Designing a minibinder against a Ciona glutathione transferase

The target is a glutathione transferase from Ciona intestinalis, or possibly one domain of it. The site is a largely helical surface with adjoining loops, where hydrophobic side chains mix with polar and charged ones. A 70-residue minibinder lies against it with two helices.

Target sequence: MGENDTERALVDMYTEGIMDMSNVGLAYPFKPDKAQFWSENKEKLGTKYFSVYENILQTTNNGHLVGNKQTMADVLLFESFVHYLHIDKDVLNNYPNLQKFMASQKEIPWVQKFLQPGSNRKPFPDEKYVAMVAEIFFS

Starting binder sequence: MTKREAVLEIVEDQLGYFFDLLIYFLEDEAEDDDDDEEIEELRREAEEFLRRWVDRWSDDLYARLFGRDD

Modelled complex:
């Protein structure tokens, strides 16, 4: 949420950028040539988005994007990288502060609760779901 | 179902991942977990935030899958 008008503005700006970043990877499961799609986009994502959040985390040096406590920006960033790590387990290899961020977020009790089996967390799209969607695309 | 309708369904499913995690966060931030009205207000706020992205994510996903408007 942020403690003042400046922090609220940063949360708003960062959440918009994070949603833009997440938007790019949305297509991956549904691309006919997933490897080509990923090879074309991985470095662009790093240059345009990951490096920005890496530098912000380096500057704050406390595990949060804004201020010194959890905000919606941290939550959206974490979820975005849960998805990207599912695509490519090595995606954060060049971003040590993002690696530390992901590790620290996983230590938060409500995050652990959400990630446990039996939670309301939806599974990632599987091959069966993707195949059904592909039939619509050619109908 | 059209291609555009299928893309919208994918977008809504994908935004659901963000919605579910935001709800856990907002419920953890609530001072009184027994206040059903506060929890429902927090759910509405998360929905409104994510709804703002539906059209943009839909347009961008369509372009990435079918190459239009790149």
């Amino acid at each position: 949420m942020g403690e003042n008008d400046t922090e609220r503005a940063l949360v708003d700006m960062y959440t918009e950028g994070i949603m833009d970043m997440s938007n790019v990877g949305l297509a991956y499961p549904f691309k006919p040539d997933k490897a080509q799609f990923w090879s074309e986009n991985k470095e662009k994502l790093g240059t345009k988005y990951f490096s920005v959040y890496e530098n912000i985390l380096q500057t704050t040096n406390n595990g949060h994007l804004v201020g010194n406590k959890q905000t919606m920006a941290d939550v959206l960033l974490f979820e975005s990288f849960v998805h990207y790590l599912h695509i490519d387990k090595d995606v954060l290899n060049n971003y040590p502060n993002l690696q530390k961020f992901m590790a620290s977020q996983k230590e938060i009790p409500w995050v652990q609760k959400f990630l446990q089996p039996g939670s309301n967390r939806k599974p990632f799209p599987d091959e069966k779901y993707v195949a059904m969607v592909a039939e619509i695309f050619f109908s | 179902m059209t291609k555009r309708e299928a893309v919208l369904e994918i977008v809504e499913d994908q935004l659901g991942y963000f919605f579910d995690l935001l709800i856990y966060f907002l419920e953890d931030e609530a001072e009184d977990d027994d206040d059903d009205e506060e929890i429902e207000e927090l759910r509405r706020e998360a929905e409104e935030f994510l709804r703002r992205w539906v059209d943009r994510w839909s347009d961008d996903l369509y372009a990435r899958l079918f190459g239009r408007d790149d």

All structures and binding outcomes here are computed, and none is an experimental measurement. Each trial makes substitutions in the working design, the best binder so far, and is compared with it.

1. What happens when binder Trp53 goes to Tyr and Trp57 to Ile? Both sit in helix 2 against target Met19, and Trp57 hydrogen-bonds to its backbone.

Prediction: The variant underperforms badly in silico, with no reliable pose. Smaller side chains probably cover Met19 less well, and isoleucine cannot supply the hydrogen bond.

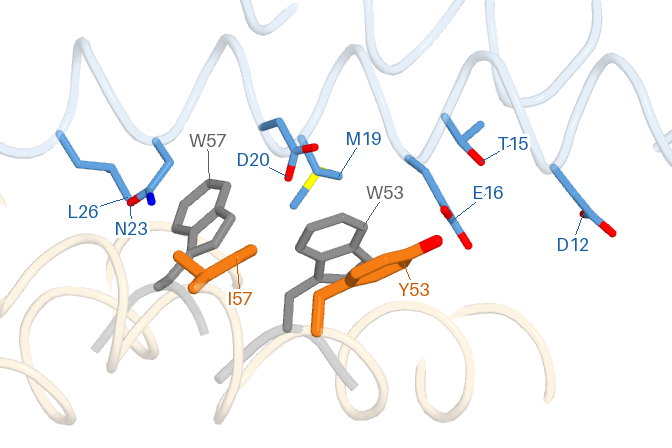
Trp53 to Tyr and Trp57 to Ile near target Glu16, Met19 and Asn23, with old side chains gray, new ones orange and target residues blue. Only one of the repeated predictions is pictured each time, with dashes for its possible hydrogen bonds; the text counts only contacts that most of the models share.

2. What about Gln14 to Asp and Leu22 to Asp in helix 1? Gln14 touches target Leu26, while Leu22 meets target Met72, Val75 and Leu76.

Prediction: This pair underperforms by a wide margin and cannot be placed confidently. Burying negative charges against hydrophobic residues is likely costly.

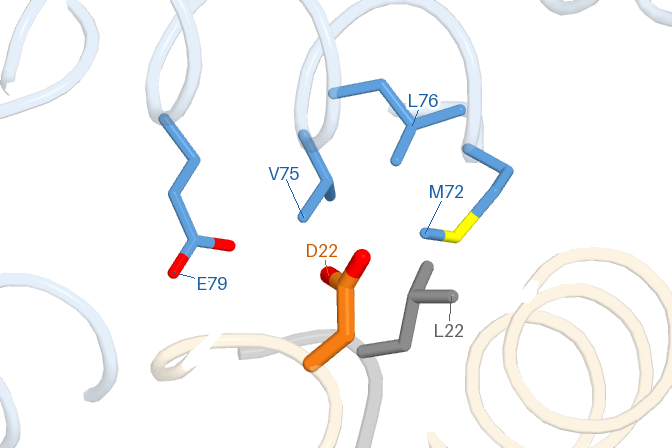
Leu22 to Asp beside target Met72, Val75 and Leu76.

3. How do Tyr17 to Lys and Leu65 to Lys fare? Tyr17 touches target Glu79 and His83 and hydrogen-bonds to the backbone of target Pro123 and Phe124. Leu65, in helix 2, meets target Phe30 and Phe137.

Prediction: They underperform heavily. Lys17 hydrogen-bonds to target His83 but loses the loop, and Lys65 leaves target Phe30. Either loss could contribute.

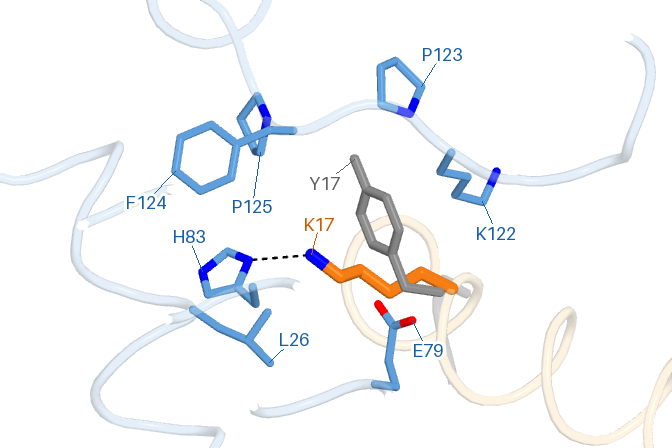
Tyr17 to Lys among target Glu79, His83 and Phe124.

4. What follows from Gln14 to Leu, beside target Leu26, with Leu22 to Pro, on the patch around target Val75?

Prediction: The design underperforms, and its pose shifts. Leu14 adds target Tyr129, Pro22 loses target Val75, and binder Tyr17 leaves target Glu79 and His83. Proline may distort helix 1.

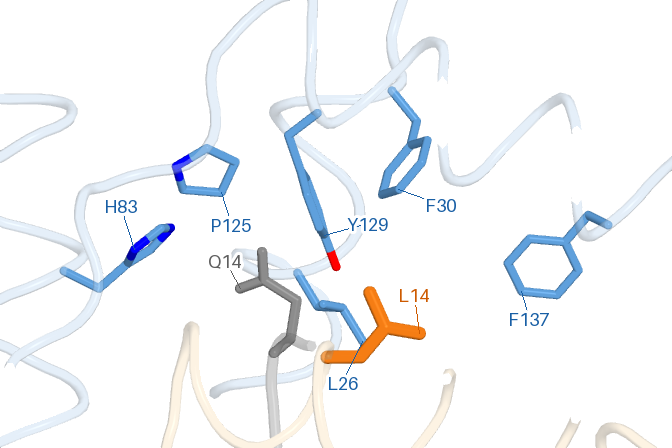
Gln14 to Leu near target Leu26 and Tyr129.

5. What if Tyr17 goes to Asp and Phe18 to Ile? Tyr17 bridges target His83 and the Pro123 loop, while Phe18 touches target Met19, Ser22, Leu76, Glu79 and Ser80.

Prediction: The result underperforms in silico. Asp17 reaches only target Arg121 and Lys122, and Ile18 keeps only target Met19 and Glu79. The two rings probably fill this space better.

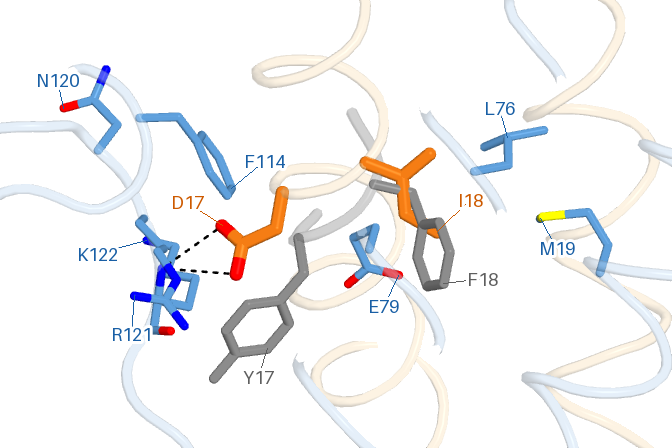
Tyr17 to Asp and Phe18 to Ile near target Met19, Glu79 and Lys122.

6. How does the binder take Tyr17 to Trp with Leu22 to Ala? The original residues rest on the target's Pro123 loop and Val75 patch, respectively.

Prediction: It underperforms severely, and no dependable pose emerges. Tryptophan may fit the loop poorly, or alanine may leave the patch uncovered.

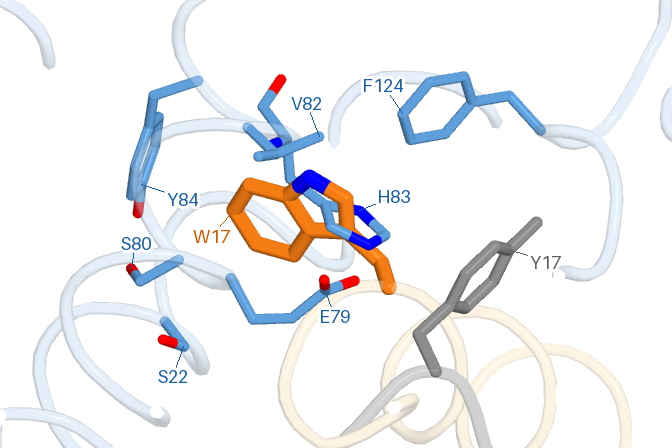
Tyr17 to Trp, laid onto the working design's pose, near target Glu79, His83 and Phe124.

7. What comes of Phe25 to Arg and Phe49 to Gly? Phe25, in helix 1, contacts target Gln70, Thr71, Val75 and Trp110. Phe49, in helix 2, contacts target Thr15, Met19, Met72 and Leu76.

Prediction: The variant greatly underperforms, leaving its placement uncertain. Removing both rings likely strips away hydrophobic packing, and glycine may loosen the helix.

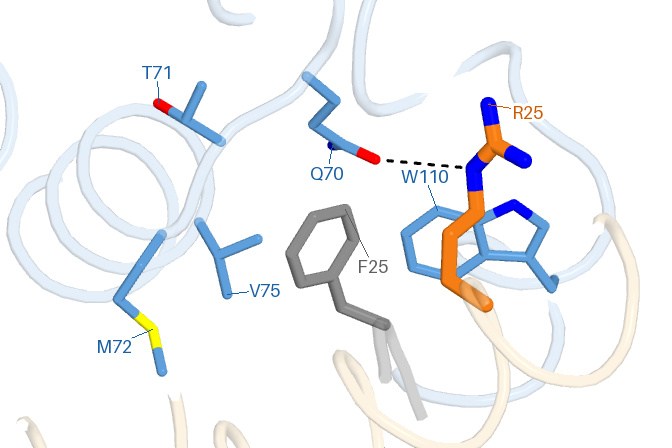
Phe25 to Arg beside target Gln70, Val75 and Trp110.

8. What if Tyr17 to Trp is paired with Trp53 to Lys? Tyr17 holds the target's Pro123 loop, and Trp53 lies over target Glu16, Met19 and Asp20.

Prediction: By a large margin, the pair underperforms, with no trustworthy pose. Despite the nearby acids, lysine may be a poor replacement for a ring over Met19, though Trp17 could also be responsible.

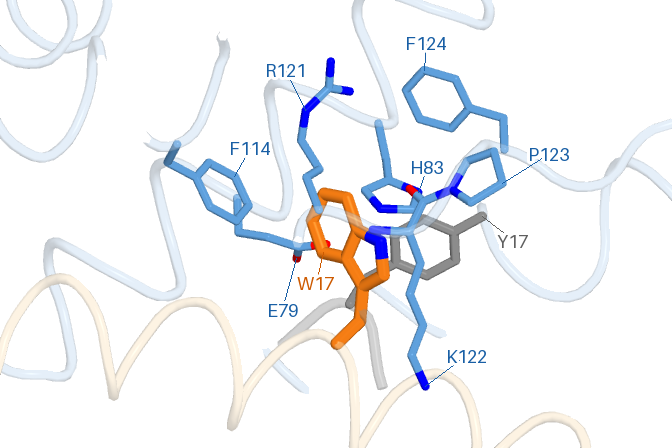
Tyr17 to Trp near target His83, Lys122 and Pro123.

9. What do Phe49 to Trp and Arg64 to Val do in helix 2? Phe49 sits by target Met19 and Met72, while Arg64 hydrogen-bonds to target Asn23 and Lys31.

Prediction: They underperform sharply in silico. Trp49 keeps the same partners, whereas Val64 touches target Ala27 and Lys31 without the hydrogen bonds. That loss is a plausible cause, although the bulkier Trp49 may contribute.

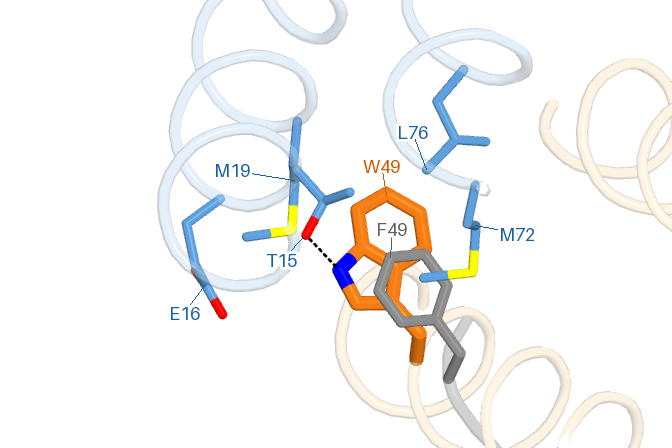
Phe49 to Trp among target Thr15, Met19, Met72 and Leu76.

10. How about Tyr24 to Phe and Trp57 to Phe? Tyr24 touches target Trp110, Lys113 and Phe114, and Trp57 donates a hydrogen bond to the backbone of target Met19.

Prediction: This combination underperforms. Phe24 loses target Lys113, and Phe57 loses target Ser22 and the hydrogen bond. Position 57 may need a donor on its ring.

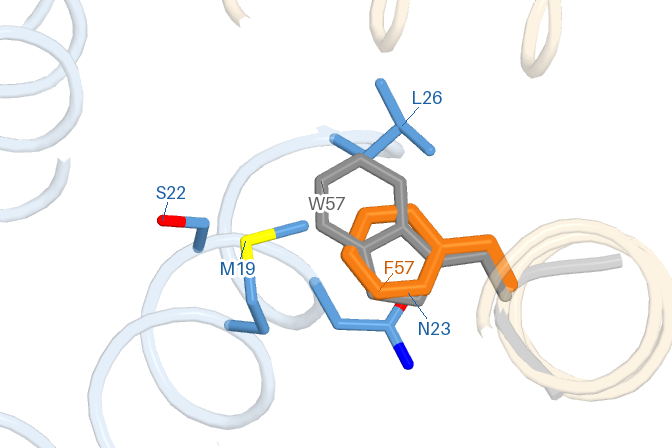
Trp57 to Phe beside target Met19, Ser22, Asn23 and Leu26.

11. What is the effect of Phe18 to Leu and Phe25 to Tyr? Phe18 nestles between target Met19 and Leu76, and Phe25 spans target Gln70 and Trp110.

Prediction: The design underperforms. Tyr25 adds a hydrogen bond to the backbone of target Gln70, but Leu18 only grazes target Glu79. The lost packing probably outweighs the new bond.

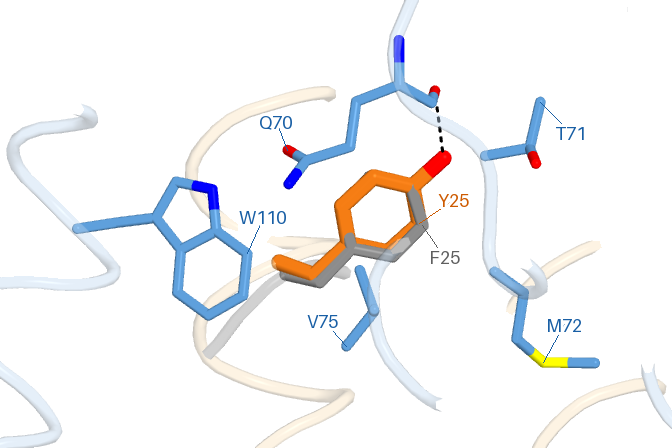
Phe25 to Tyr near target Gln70, Val75 and Trp110.

12. Where do Leu15 to Val and Phe49 to Asn lead? Leu15 only brushes target Met19, whereas Phe49 lies against it and target Thr15, Met72 and Leu76.

Prediction: In silico, the variant underperforms. Neither new residue keeps a steady contact with the target, and losing the Phe49 ring seems the likelier cause.

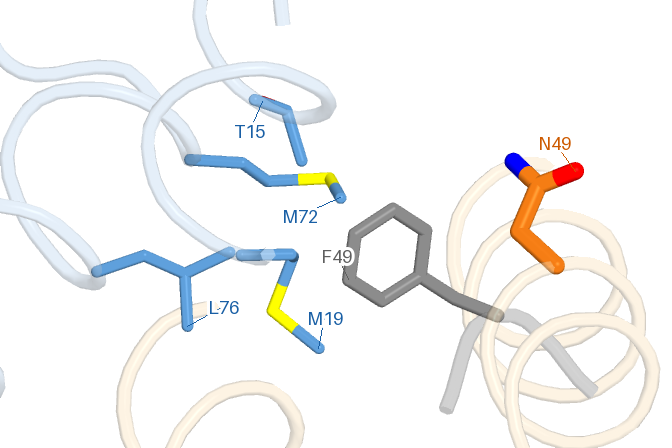
Phe49 to Asn near target Thr15, Met19, Met72 and Leu76.

13. What happens with Ile10 to Leu and Leu22 to Met? Ile10, in helix 1, meets target Phe30, Val133 and Phe137, and Leu22 covers the target's Val75 patch.

Prediction: The pair underperforms greatly and yields no reliable pose. The contacts do not explain so large an effect from such conservative substitutions.

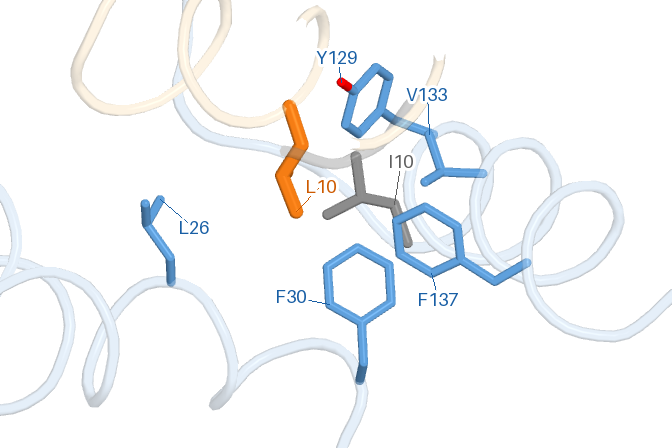
Ile10 to Leu among target Phe30, Val133 and Phe137.

14. What about Val11 to Asn with Leu22 to Ala? Val11 makes slight contact with target Leu26, while Leu22 rests on target Met72, Val75 and Leu76.

Prediction: This variant underperforms heavily and has no convincing placement. Alanine is probably too short for the patch, and asparagine may weaken helix 1.

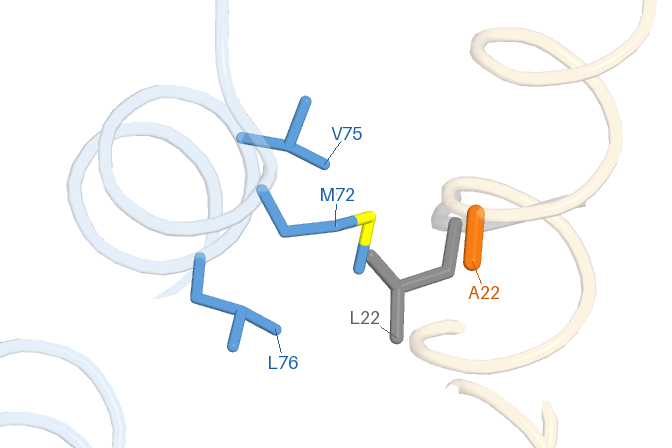
Leu22 to Ala beside target Met72, Val75 and Leu76.

15. How do Gln14 to Phe and Tyr24 to Ala fare? Gln14 touches target Leu26, and Tyr24 lies along target Trp110, Lys113 and Phe114.

Prediction: The variant outperforms the working design in silico, and both substitutions are carried forward. Phe14 keeps target Leu26 and adds His83, while Ala24 still touches target Trp110 and Phe114. The new ring may fill space that glutamine left open, but neither substitution is tested alone.

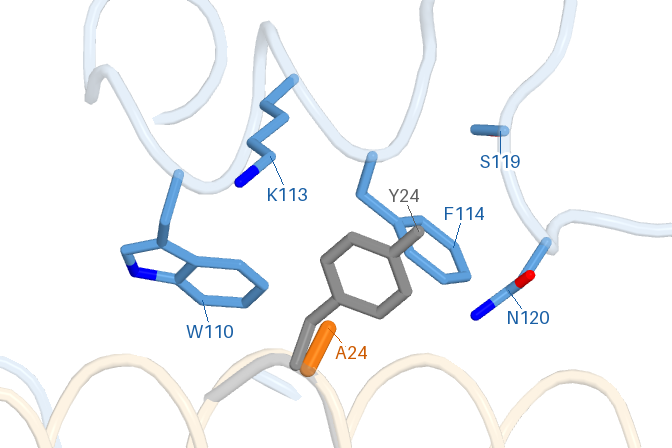
Tyr24 to Ala near target Trp110, Lys113 and Phe114.

16. What if Phe25 goes to Trp and Trp53 to Tyr? Phe25 contacts target Gln70, Thr71, Val75 and Trp110, and Trp53 covers target Glu16, Met19 and Asp20.

Prediction: The result is about level with the working design, so neither substitution is kept. Trp25 adds target Met1 and Met72, while Tyr53 hydrogen-bonds to target Glu16 but loses Asp20. Binder Trp57 also loses its bond to target Met19, so gains and losses may cancel.

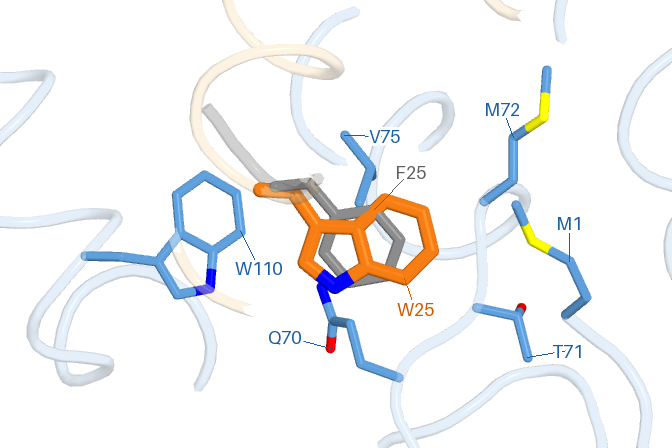
Phe25 to Trp near target Met1, Met72 and Trp110.

17. What if Phe25 to Trp comes with Trp57 to Tyr? Phe25 sits by target Val75 and Trp110, and Trp57 touches target Met19, Ser22, Asn23 and Leu26.

Prediction: Together they outperform the working design in silico, and both are kept. Trp25 adds target Met72, and Tyr57 hydrogen-bonds to the backbone of both target Met19 and Asn23. Broader packing and the extra bond may each help, though their shares cannot be separated.

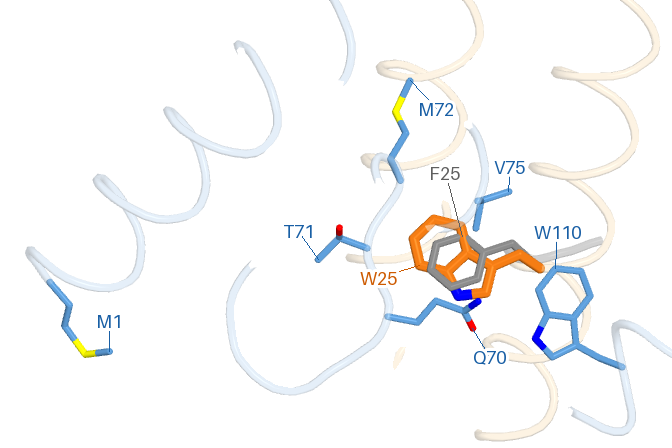
Phe25 to Trp among target Thr71, Met72, Val75 and Trp110.

The best design overall comes from trial 17 and carries Gln14 to Phe, Tyr24 to Ala, Phe25 to Trp and Trp57 to Tyr. It far outperforms the starting binder in silico, with a confidently predicted interface.

Final binder sequence: MTKREAVLEIVEDFLGYFFDLLIAWLEDEAEDDDDDEEIEELRREAEEFLRRWVDRYSDDLYARLFGRDD

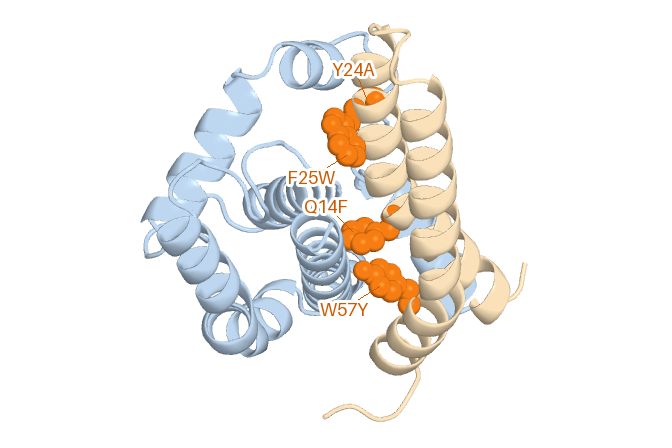
The whole final complex, with the target pale blue, the binder pale orange and side chains that differ from the start as orange spheres.

What does this target want from a binder? Because substitutions come in pairs, preferences at single positions are inferences. On binder helix 1, the predictions favor an aromatic and hydrophobic face: Phe14 between target Leu26 and His83, Tyr17 at the target's Pro123 loop, Phe18 against target Leu76, and Trp25 spanning target Met72 and Trp110. Binder Ile10, Leu22 and the untested Leu21 supply aliphatic packing, while position 24 can be small.

On binder helix 2, they favor Phe49 and an aromatic residue at 53 around target Met19, a ring that donates hydrogen bonds at 57, and Arg64 bonding to target Asn23. They disfavor charges on the hydrophobic patches, proline or glycine within the helices, replacing Leu22, and giving up the rings at binder positions 17, 18, 25, 49, 53 and 57.